Target, a LAGLIDADG homing endonuclease domain-containing protein from the Patescibacteria group: MVSADYIVGLTDGEGCFYVNLRPDATPRSKQSAVETHFYLKLRDDHLDLLKEVKEAFGCGAIYYQKERRQNHSPCYRFGINSQKDVQEVLIPFFEEHPLRGPKQVSFLLFKQIAKMVFTKEHLTSEGLEKIRRLKLTMNHRARPVREIRSPGGNVTKP

Starting binder, a nanobody: QVQLQESGGGLVQAGGSLKLSCTASGLTSELGIMGWFRQIARKKREFVASIMIRIELRNYLDSVKGRFIISRDDAKNTLYLQMNSLKPEDTAVYYCAAGPRPRRFKDASEYDYWGQGTQVTVSS

Computed backbone of the complex, before any changes:
């Protein structure tokens, strides 16, 4: 059975904190315009490992993801997708067991967005625009090449 | 089967501290969560704190957060609740609970095993 430290290490390597802004995200929308997800996507020979992760969290689901593109193998994806599970399990877990790699920054931005959704700040135009800016900073959906302001190879200001 | 035995309850003045213990025996390797609930007479058992054993995630009732500390000694199969800055409203029978599944940790029905309870009384 996987441990907390194992899950942290696996997430540092393979995890994804994902924020989805739907195209119809307006203050008038009755549906949530901001989705927060956590994914671990591994090749299909890792199904048993993902089952252990699901059992350890006690929540989430495993999806088969057939890839039609050449050079991509089919995968299984573990996901924590509900706002309740994100707020009550996922975020507290990584608060108590911090990531050790660059994804710690992604987690902190994800956490800030998730808090804004929980407090319903995303239902205002100002809140939604702030969430959009935070998502761009996370670099999971935007180009991963860091926005470079100087020629020295540093990615962004500290 | 799992058997739970609490100890450490008693009478204490407001502002004081107590440490509760709960020793688990039997098929403890299958437990996914342990926790503490409390009950004031004729009321439903109230969630106090839990630890999801495998991911080492601790959860607390908002009113005790910062005052109570749940911990577990894996080698002794013993759950602890350190209760600091106690208030008269903390007076209750405290129950140790354990179950196989860590989800819905606030829901007493998800816990299969229960101790007999230990009285904590906080005098004003």
């Amino acid at each position: 059975m996987v441990s907390a430290d194992y899950i942290v290490g696996l997430t540092d390597g393979e995890g994804c904190f994902y924020v989805n802004l739907r195209p119809d995200a307006t203050p008038r929308s009755k549906q949530s315009a901001v989705e927060t997800h956590f994914y671990l996507k591994l090749r299909d020979d890792h199904l048993d490992l993902l089952k252990e992760v699901k059992e350890a969290f006690g929540c989430g689901a495993i999806y088969y993801q057939k890839e039609r593109r050449q050079n991509h193998s089919p995968c299984y994806r573990f996901g924590i997708n509900s706002q309740k599970d994100v707020q009550e399990v996922l975020i507290p877990f990584f608060e108590e067991h911090p990531l050790r790699g660059p994804k710690q920054v992604s987690f902190l931005l994800f956490k800030q967005i998730a808090k804004m959704v929980f407090t319903k700040e995303h239902l205002t135009s100002e809140g939604l625009e702030k969430i959009r800016r935070l998502k761009l900073t996370m670099n999971h959906r935007a180009r991963p090449v860091r926005e470079i302001r100087s020629p020295g190879g540093n990615v962004t200001k500290p | 089967q799992v058997q739970l035995q609490e100890s450490g309850g008693g009478l204490v003045q407001a502002g004081g501290s107590l440490k509760l213990s709960c020793t688990a025996s039997g098929l403890t390797s299958e437990l996914g969560i342990m926790g503490w609930f409390r009950q004031i007479a004729r009321k439903k058992r109230e969630f106090v704190a839990s630890i999801m054993i495998r991911i080492e995630l601790r959860n607390y009732l908002d009113s005790v957060k910062g005052r109570f500390i749940i911990s577990r000694d894996d080698a002794k199969n013993t759950l602890y609740l350190q209760m600091n800055s106690l208030k008269p409203e903390d007076t209750a029978v405290y129950y140790c609970a354990a179950g196989p599944r860590p989800r819905r940790f606030k829901d007493a029905s998800e816990y299969d095993y229960w101790g007999q309870g230990t009285q904590v009384t906080v005098s004003s």

The target site combined helical residues (Ala4, Ile7, Glu55 to Phe57, Glu88, Val89, Pro92, Phe93, Glu96) with loop residues (Met1 to Ser3, Gly58, His97), offering nonpolar surface alongside acidic side chains. The nanobody, numbered sequentially along its chain, approached through its CDR2 and CDR3 loops. All structures and binding outcomes here were computed, not measured. Each variant was made from, and compared with, the reference: the best design up to that point.

## Variant 1: Ile55Leu

Binder Ile55, in CDR2, lay against target Ala56, Phe57 and Phe93, with a backbone hydrogen bond to target His97. With Ile55Leu, affinity was predicted to increase, and this variant became the reference.

Leucine kept those contacts. Elsewhere, binder Met52 reached target Val89, while binder Arg54 lost a backbone hydrogen bond to target Ala4. Moving the side chain's branch one carbon outward probably suited the nonpolar patch better.

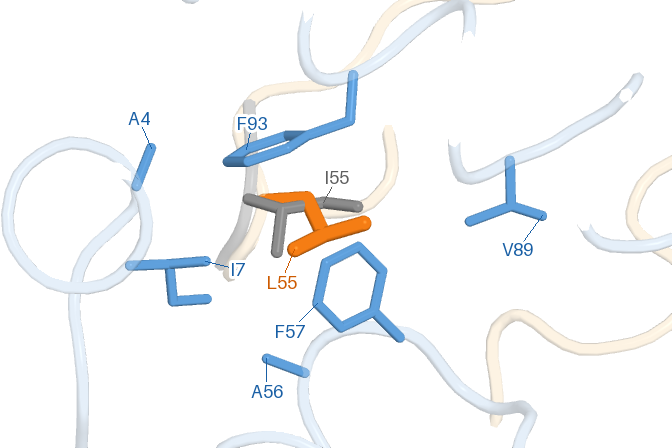
Ile55Leu near target Ala56, Phe57 and Phe93, with the old side chain gray, the new one orange and target residues blue. Only one of the repeated predictions is pictured each time, with dashes for its possible hydrogen bonds; the text goes by what most predictions agree on, which may be fewer bonds.

## Variant 2: Leu57Lys

Binder Leu57, in CDR2, rested on target Val89, Pro92 and Phe93. Following Leu57Lys, the binder was predicted to bind far more weakly.

No reliable complex emerged. Lysine would bring a charge onto a hydrophobic surface, probably at a steep cost in lost hydration.

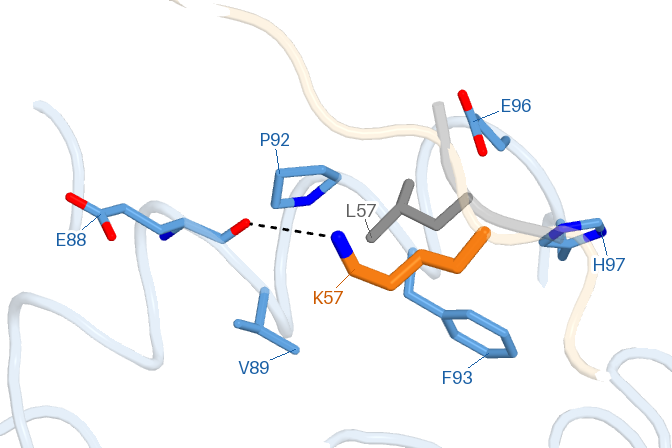
Leu57Lys near target Val89, Pro92 and Phe93.

## Variant 3: Arg54Ala

Binder Arg54, in CDR2, leaned on target Met1 and Ala56. The predicted affinity of Arg54Ala came out far behind the reference.

The binder's placement became uncertain. Arginine's long stem can cover nonpolar surface, and alanine was probably too short to do so.

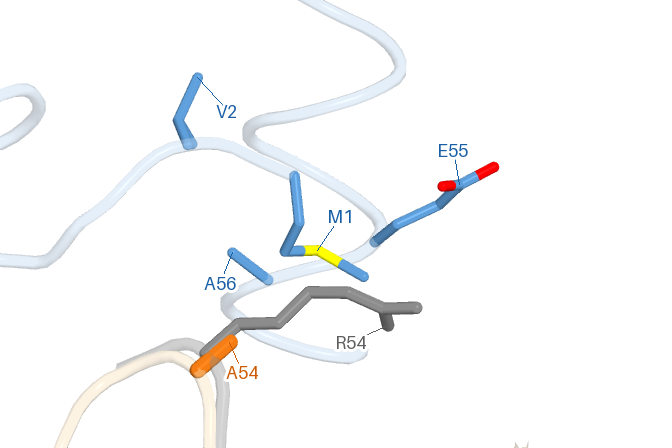
Arg54Ala near target Met1, Glu55 and Ala56.

## Variant 4: Leu55Ala

Binder Leu55 covered target Ala56, Phe57 and Phe93. The computed effect of Leu55Ala on binding was strongly unfavorable.

No dependable binding mode was found. A lone methyl group presumably left the space beside the aromatic rings unfilled.

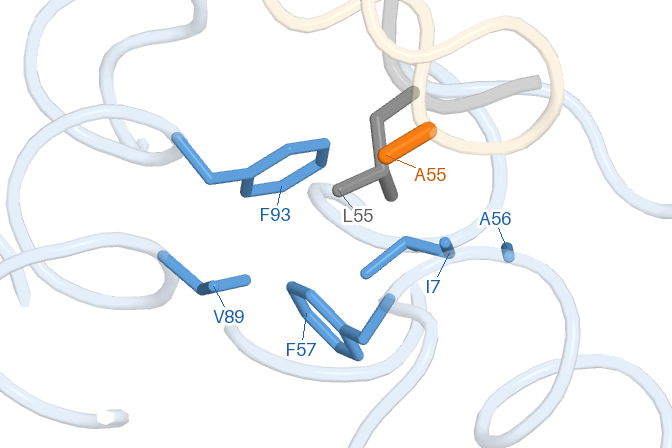
Leu55Ala near target Ala56, Phe57 and Phe93.

## Variant 5: Leu57Tyr + Arg58Pro + Pro102Gly

Binder Leu57 sat on target Val89, Pro92 and Phe93, binder Arg58 formed a salt bridge with target Glu96, and binder Pro102, in CDR3, touched target Gly58. Predicted affinity for the combination was severely compromised.

The complex could not be modelled with confidence. Tyrosine added bulk, proline removed a charge and glycine could loosen CDR3, but their effects could not be separated.

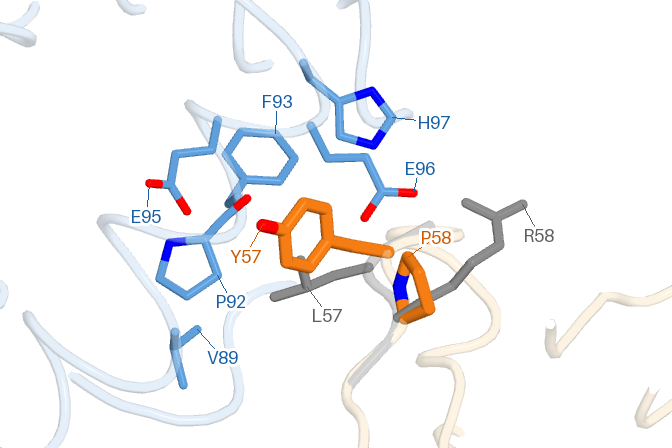
Leu57Tyr + Arg58Pro, laid onto the reference's pose, near target Pro92, Phe93 and Glu96.

## Variant 6: Leu57Met

Binder Leu57 contacted target Val89, Pro92 and Phe93. With Leu57Met, affinity was expected to decrease.

Methionine reached the same residues, so the contacts alone did not explain the loss. Its flexible, unbranched chain may have fitted less snugly than leucine.

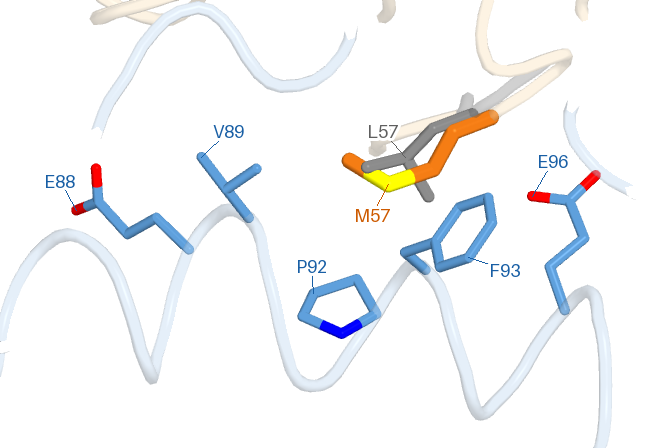
Leu57Met near target Val89, Pro92 and Phe93.

## Variant 7: Glu56Asp + Arg103Tyr + Phe105Thr

Binder Glu56, in CDR2, had a backbone hydrogen bond to target His97. In the binder's CDR3, Arg103 grazed target Gly58 and Phe105 lay against target Glu88. Following these changes, modelled binding was much weaker.

No convincing pose remained. Losing the phenylalanine ring could have cost packing, but the other changes may have contributed as much.

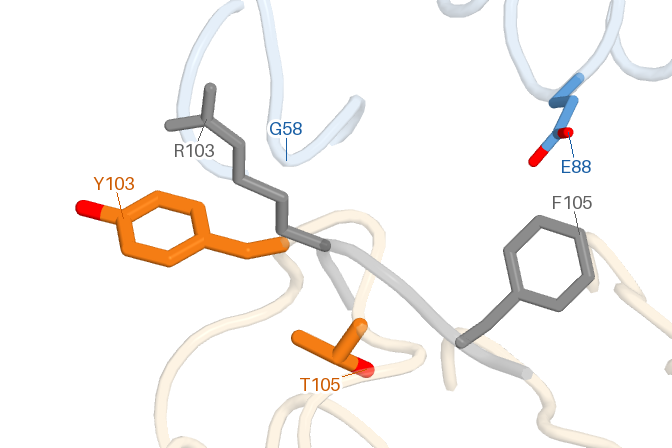
Arg103Tyr + Phe105Thr near target Gly58 and Glu88.

## Variant 8: Leu55Tyr

Binder Leu55 nestled among target Ala56, Phe57 and Phe93. Set against the reference, Leu55Tyr fell far behind in predicted affinity.

Its position on the target was unresolved. The rigid ring and its hydroxyl were probably too large and polar here. Together with the alanine result, this suggested a narrow size preference.

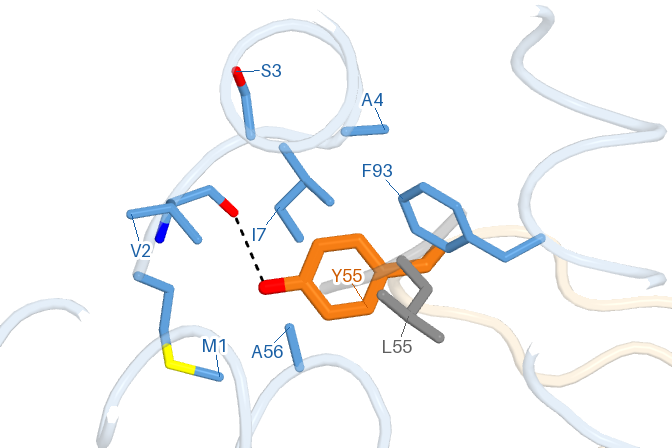
Leu55Tyr near target Ile7, Ala56 and Phe93.

## Variant 9: Met52Glu + Leu55Ile + Glu56Leu

In the binder's CDR2, Met52 touched target Val89, Leu55 occupied the patch around target Phe57, and Glu56 had its backbone hydrogen bond to target His97. The predicted effect of the combination was highly unfavorable.

No trustworthy complex was obtained. Isoleucine had been workable at binder position 55, so the other changes were likelier causes, perhaps through placing a charge beside target Val89.

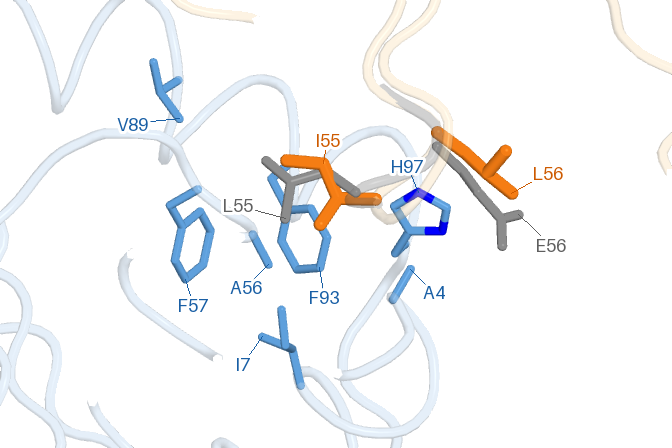
Leu55Ile + Glu56Leu near target Ala56, Phe57, Phe93 and His97.

## Variant 10: Arg58Ile

Binder Arg58, in CDR2, paired its positive charge with target Glu96. Computed affinity for Arg58Ile was badly compromised.

The binder found no well-defined pose. Isoleucine removed the salt bridge and introduced a bulky branch next to the backbone; this variant could not show which mattered.

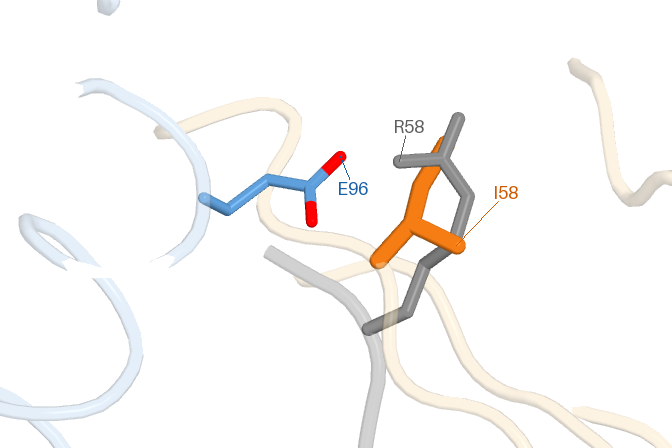
Arg58Ile near target Glu96.

## Variant 11: Asn59His

Binder Asn59, in CDR2, only brushed target Glu88. With Asn59His, affinity was predicted to increase greatly, and this variant became the reference.

Histidine formed a hydrogen bond to the backbone of target Glu88, and binder Arg54 regained its backbone bond to target Ala4. The ring's slightly longer reach probably turned a marginal contact into an anchor that steadied the loop.

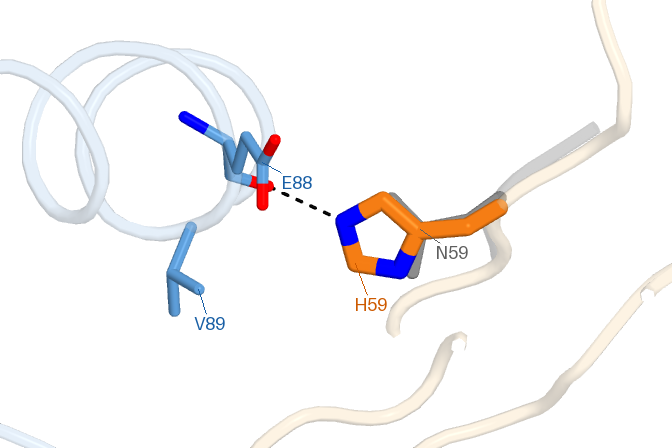
Asn59His near target Glu88 and Val89.

## Variant 12: Arg58Pro

Binder Arg58 still formed its salt bridge with target Glu96. Following Arg58Pro, the binder was predicted to bind about as strongly as before, and the reference was retained.

Proline rested against target Glu96, while binder Lys106 lost a salt bridge to target Glu88. The charge at binder position 58 therefore seemed dispensable here. Proline may have suited the loop better than isoleucine, or binder His59, absent from the isoleucine variant, may have cushioned the loss.

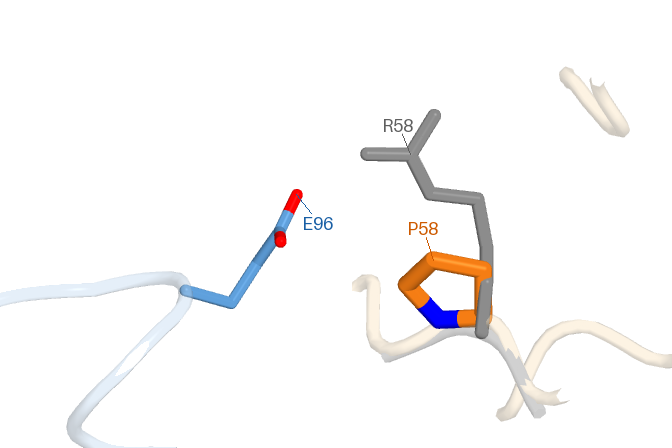
Arg58Pro near target Glu96.

## Variant 13: Arg54Ala

This change was revisited with binder His59 present. Binder Arg54 now lay on target Met1 and Ala56 and shared a backbone hydrogen bond with target Ala4. The variant's predicted affinity came out far behind the reference.

Alanine kept the backbone bond and the contact with target Ala56 but no longer reached target Met1. This pointed to the long side chain itself as important.

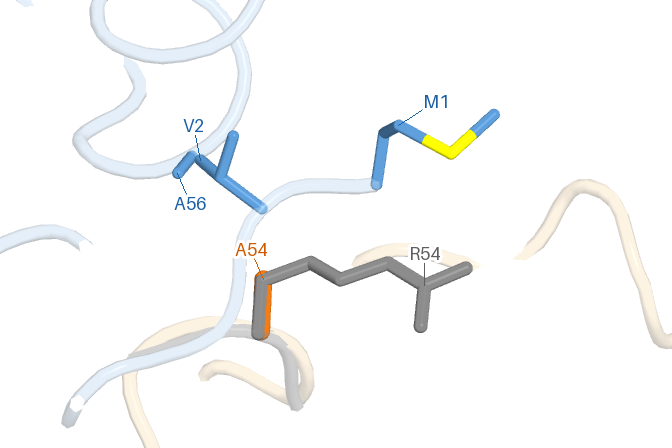
Arg54Ala near target Met1, Val2 and Ala56.

## Variant 14: Pro100Leu + Arg101Ser + Arg104Gly

None of these binder CDR3 residues had a persistent contact with the target. The computed effect of changing them together was favorable, and this variant became the reference.

Binder Ser101 just skimmed target Gly58, while binder Leu100 and Gly104 made no lasting contact. The contacts did not explain the gain. Altered loop flexibility or reduced positive charge might have helped, but no single change could be credited.

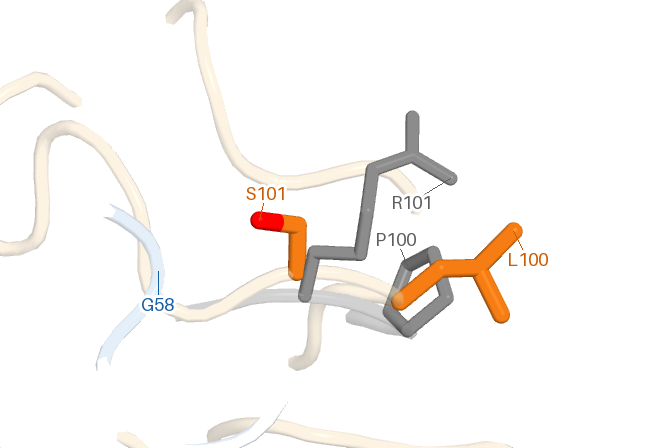
Pro100Leu + Arg101Ser near target Gly58.

## Variant 15: Met52His + Ser101Glu + Phe105Leu

Binder Met52 touched target Val89, binder Ser101 lightly met target Gly58, and binder Phe105 rested on target Glu88. Predicted affinity for this combination was heavily compromised.

The modelled placement was unreliable. A polar ring beside valine, a new negative charge near an acidic site and the loss of an aromatic side chain were all plausible causes.

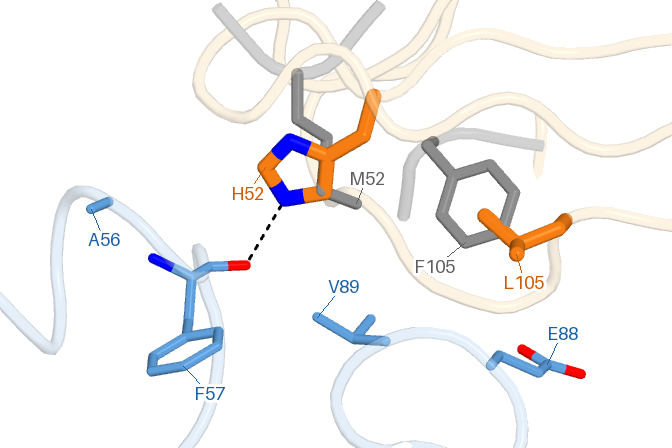
Met52His + Phe105Leu near target Glu88 and Val89.

## Variant 16: Leu55Met

Binder Leu55 sat against target Ala56, Phe57 and Phe93, its backbone bonded to target His97. With Leu55Met, affinity was expected to decrease.

Methionine kept these contacts and extended to target Ile7. However, binder Met52, Arg54 and Glu56 lost their packing against target Val89, Ala56 and Ala4, respectively. The longer chain probably gained its extra reach by unseating its neighbors.

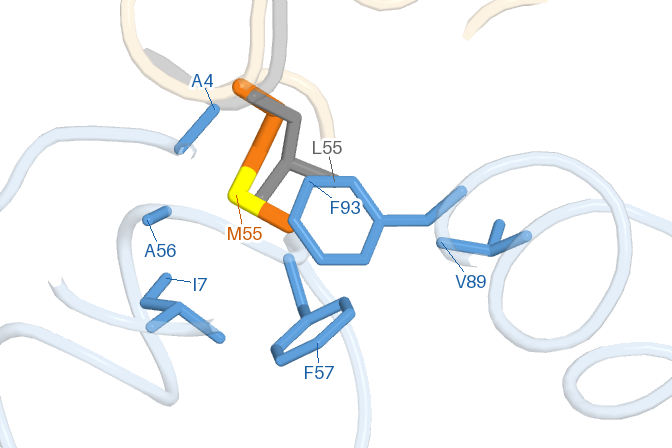
Leu55Met near target Ile7, Ala56, Phe57 and Phe93.

## Variant 17: Met52Lys + Arg54Asp + Leu55Ile

Binder Met52 contacted target Val89, binder Arg54 engaged target Met1, Ala4 and Ala56, and binder Leu55 filled the patch around target Phe57. Following these changes, predicted binding was far weaker.

No credible pose was found. Aspartate shortened binder residue 54 and reversed its charge near target Glu55, while lysine put a charge beside target Val89. Either could have been responsible.

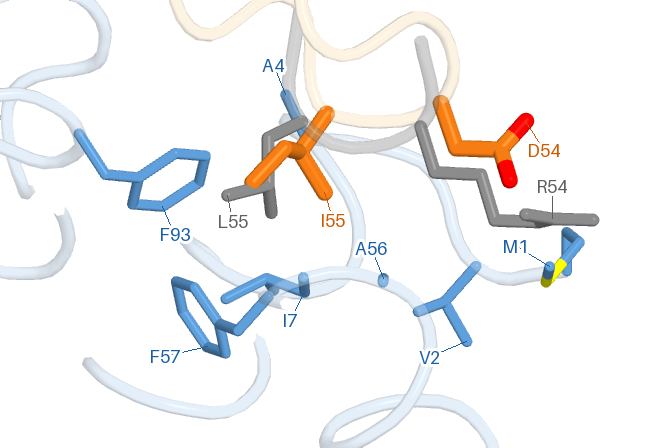
Arg54Asp + Leu55Ile near target Met1, Ala56, Phe57 and Phe93.

## The resulting design

The best design was variant 14, carrying Ile55Leu + Asn59His + Pro100Leu + Arg101Ser + Arg104Gly. Its interface was modelled with confidence, and its predicted binding was far stronger than that of the starting nanobody.

Final sequence: QVQLQESGGGLVQAGGSLKLSCTASGLTSELGIMGWFRQIARKKREFVASIMIRLELRHYLDSVKGRFIISRDDAKNTLYLQMNSLKPEDTAVYYCAAGLSPRGFKDASEYDYWGQGTQVTVSS

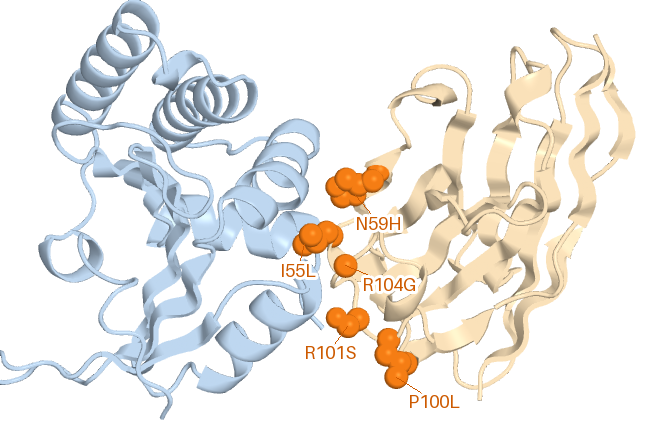
The whole final complex, with the target pale blue, the binder pale orange and side chains that differ from the start as orange spheres.

## What this target wants from a binder

The predictions favored an interface carried by the binder's CDR2, with leucine at position 55 against target Ala56, Phe57 and Phe93, and leucine at 57 against target Val89, Pro92 and Phe93. They also favored the long arginine at binder position 54, reaching target Met1, and histidine at 59, bonding to the backbone of target Glu88. Binder position 58, facing target Glu96, accepted arginine or, with binder His59 present, proline.

Binder Met52, Glu56, Pro102 and Phe105 added supporting contacts but were changed only in combinations, so their individual needs remained uncertain. Binder Lys106, paired with target Glu88, was never changed. Binder positions 100, 101 and 104, largely clear of the target, offered room for change.

The predictions argued against shortening binder residue 54, making 55 smaller, longer or aromatic, putting a charge at 57, or placing isoleucine at 58. Even methionine fell short of either leucine, suggesting that this surface rewarded precise shape as well as hydrophobicity.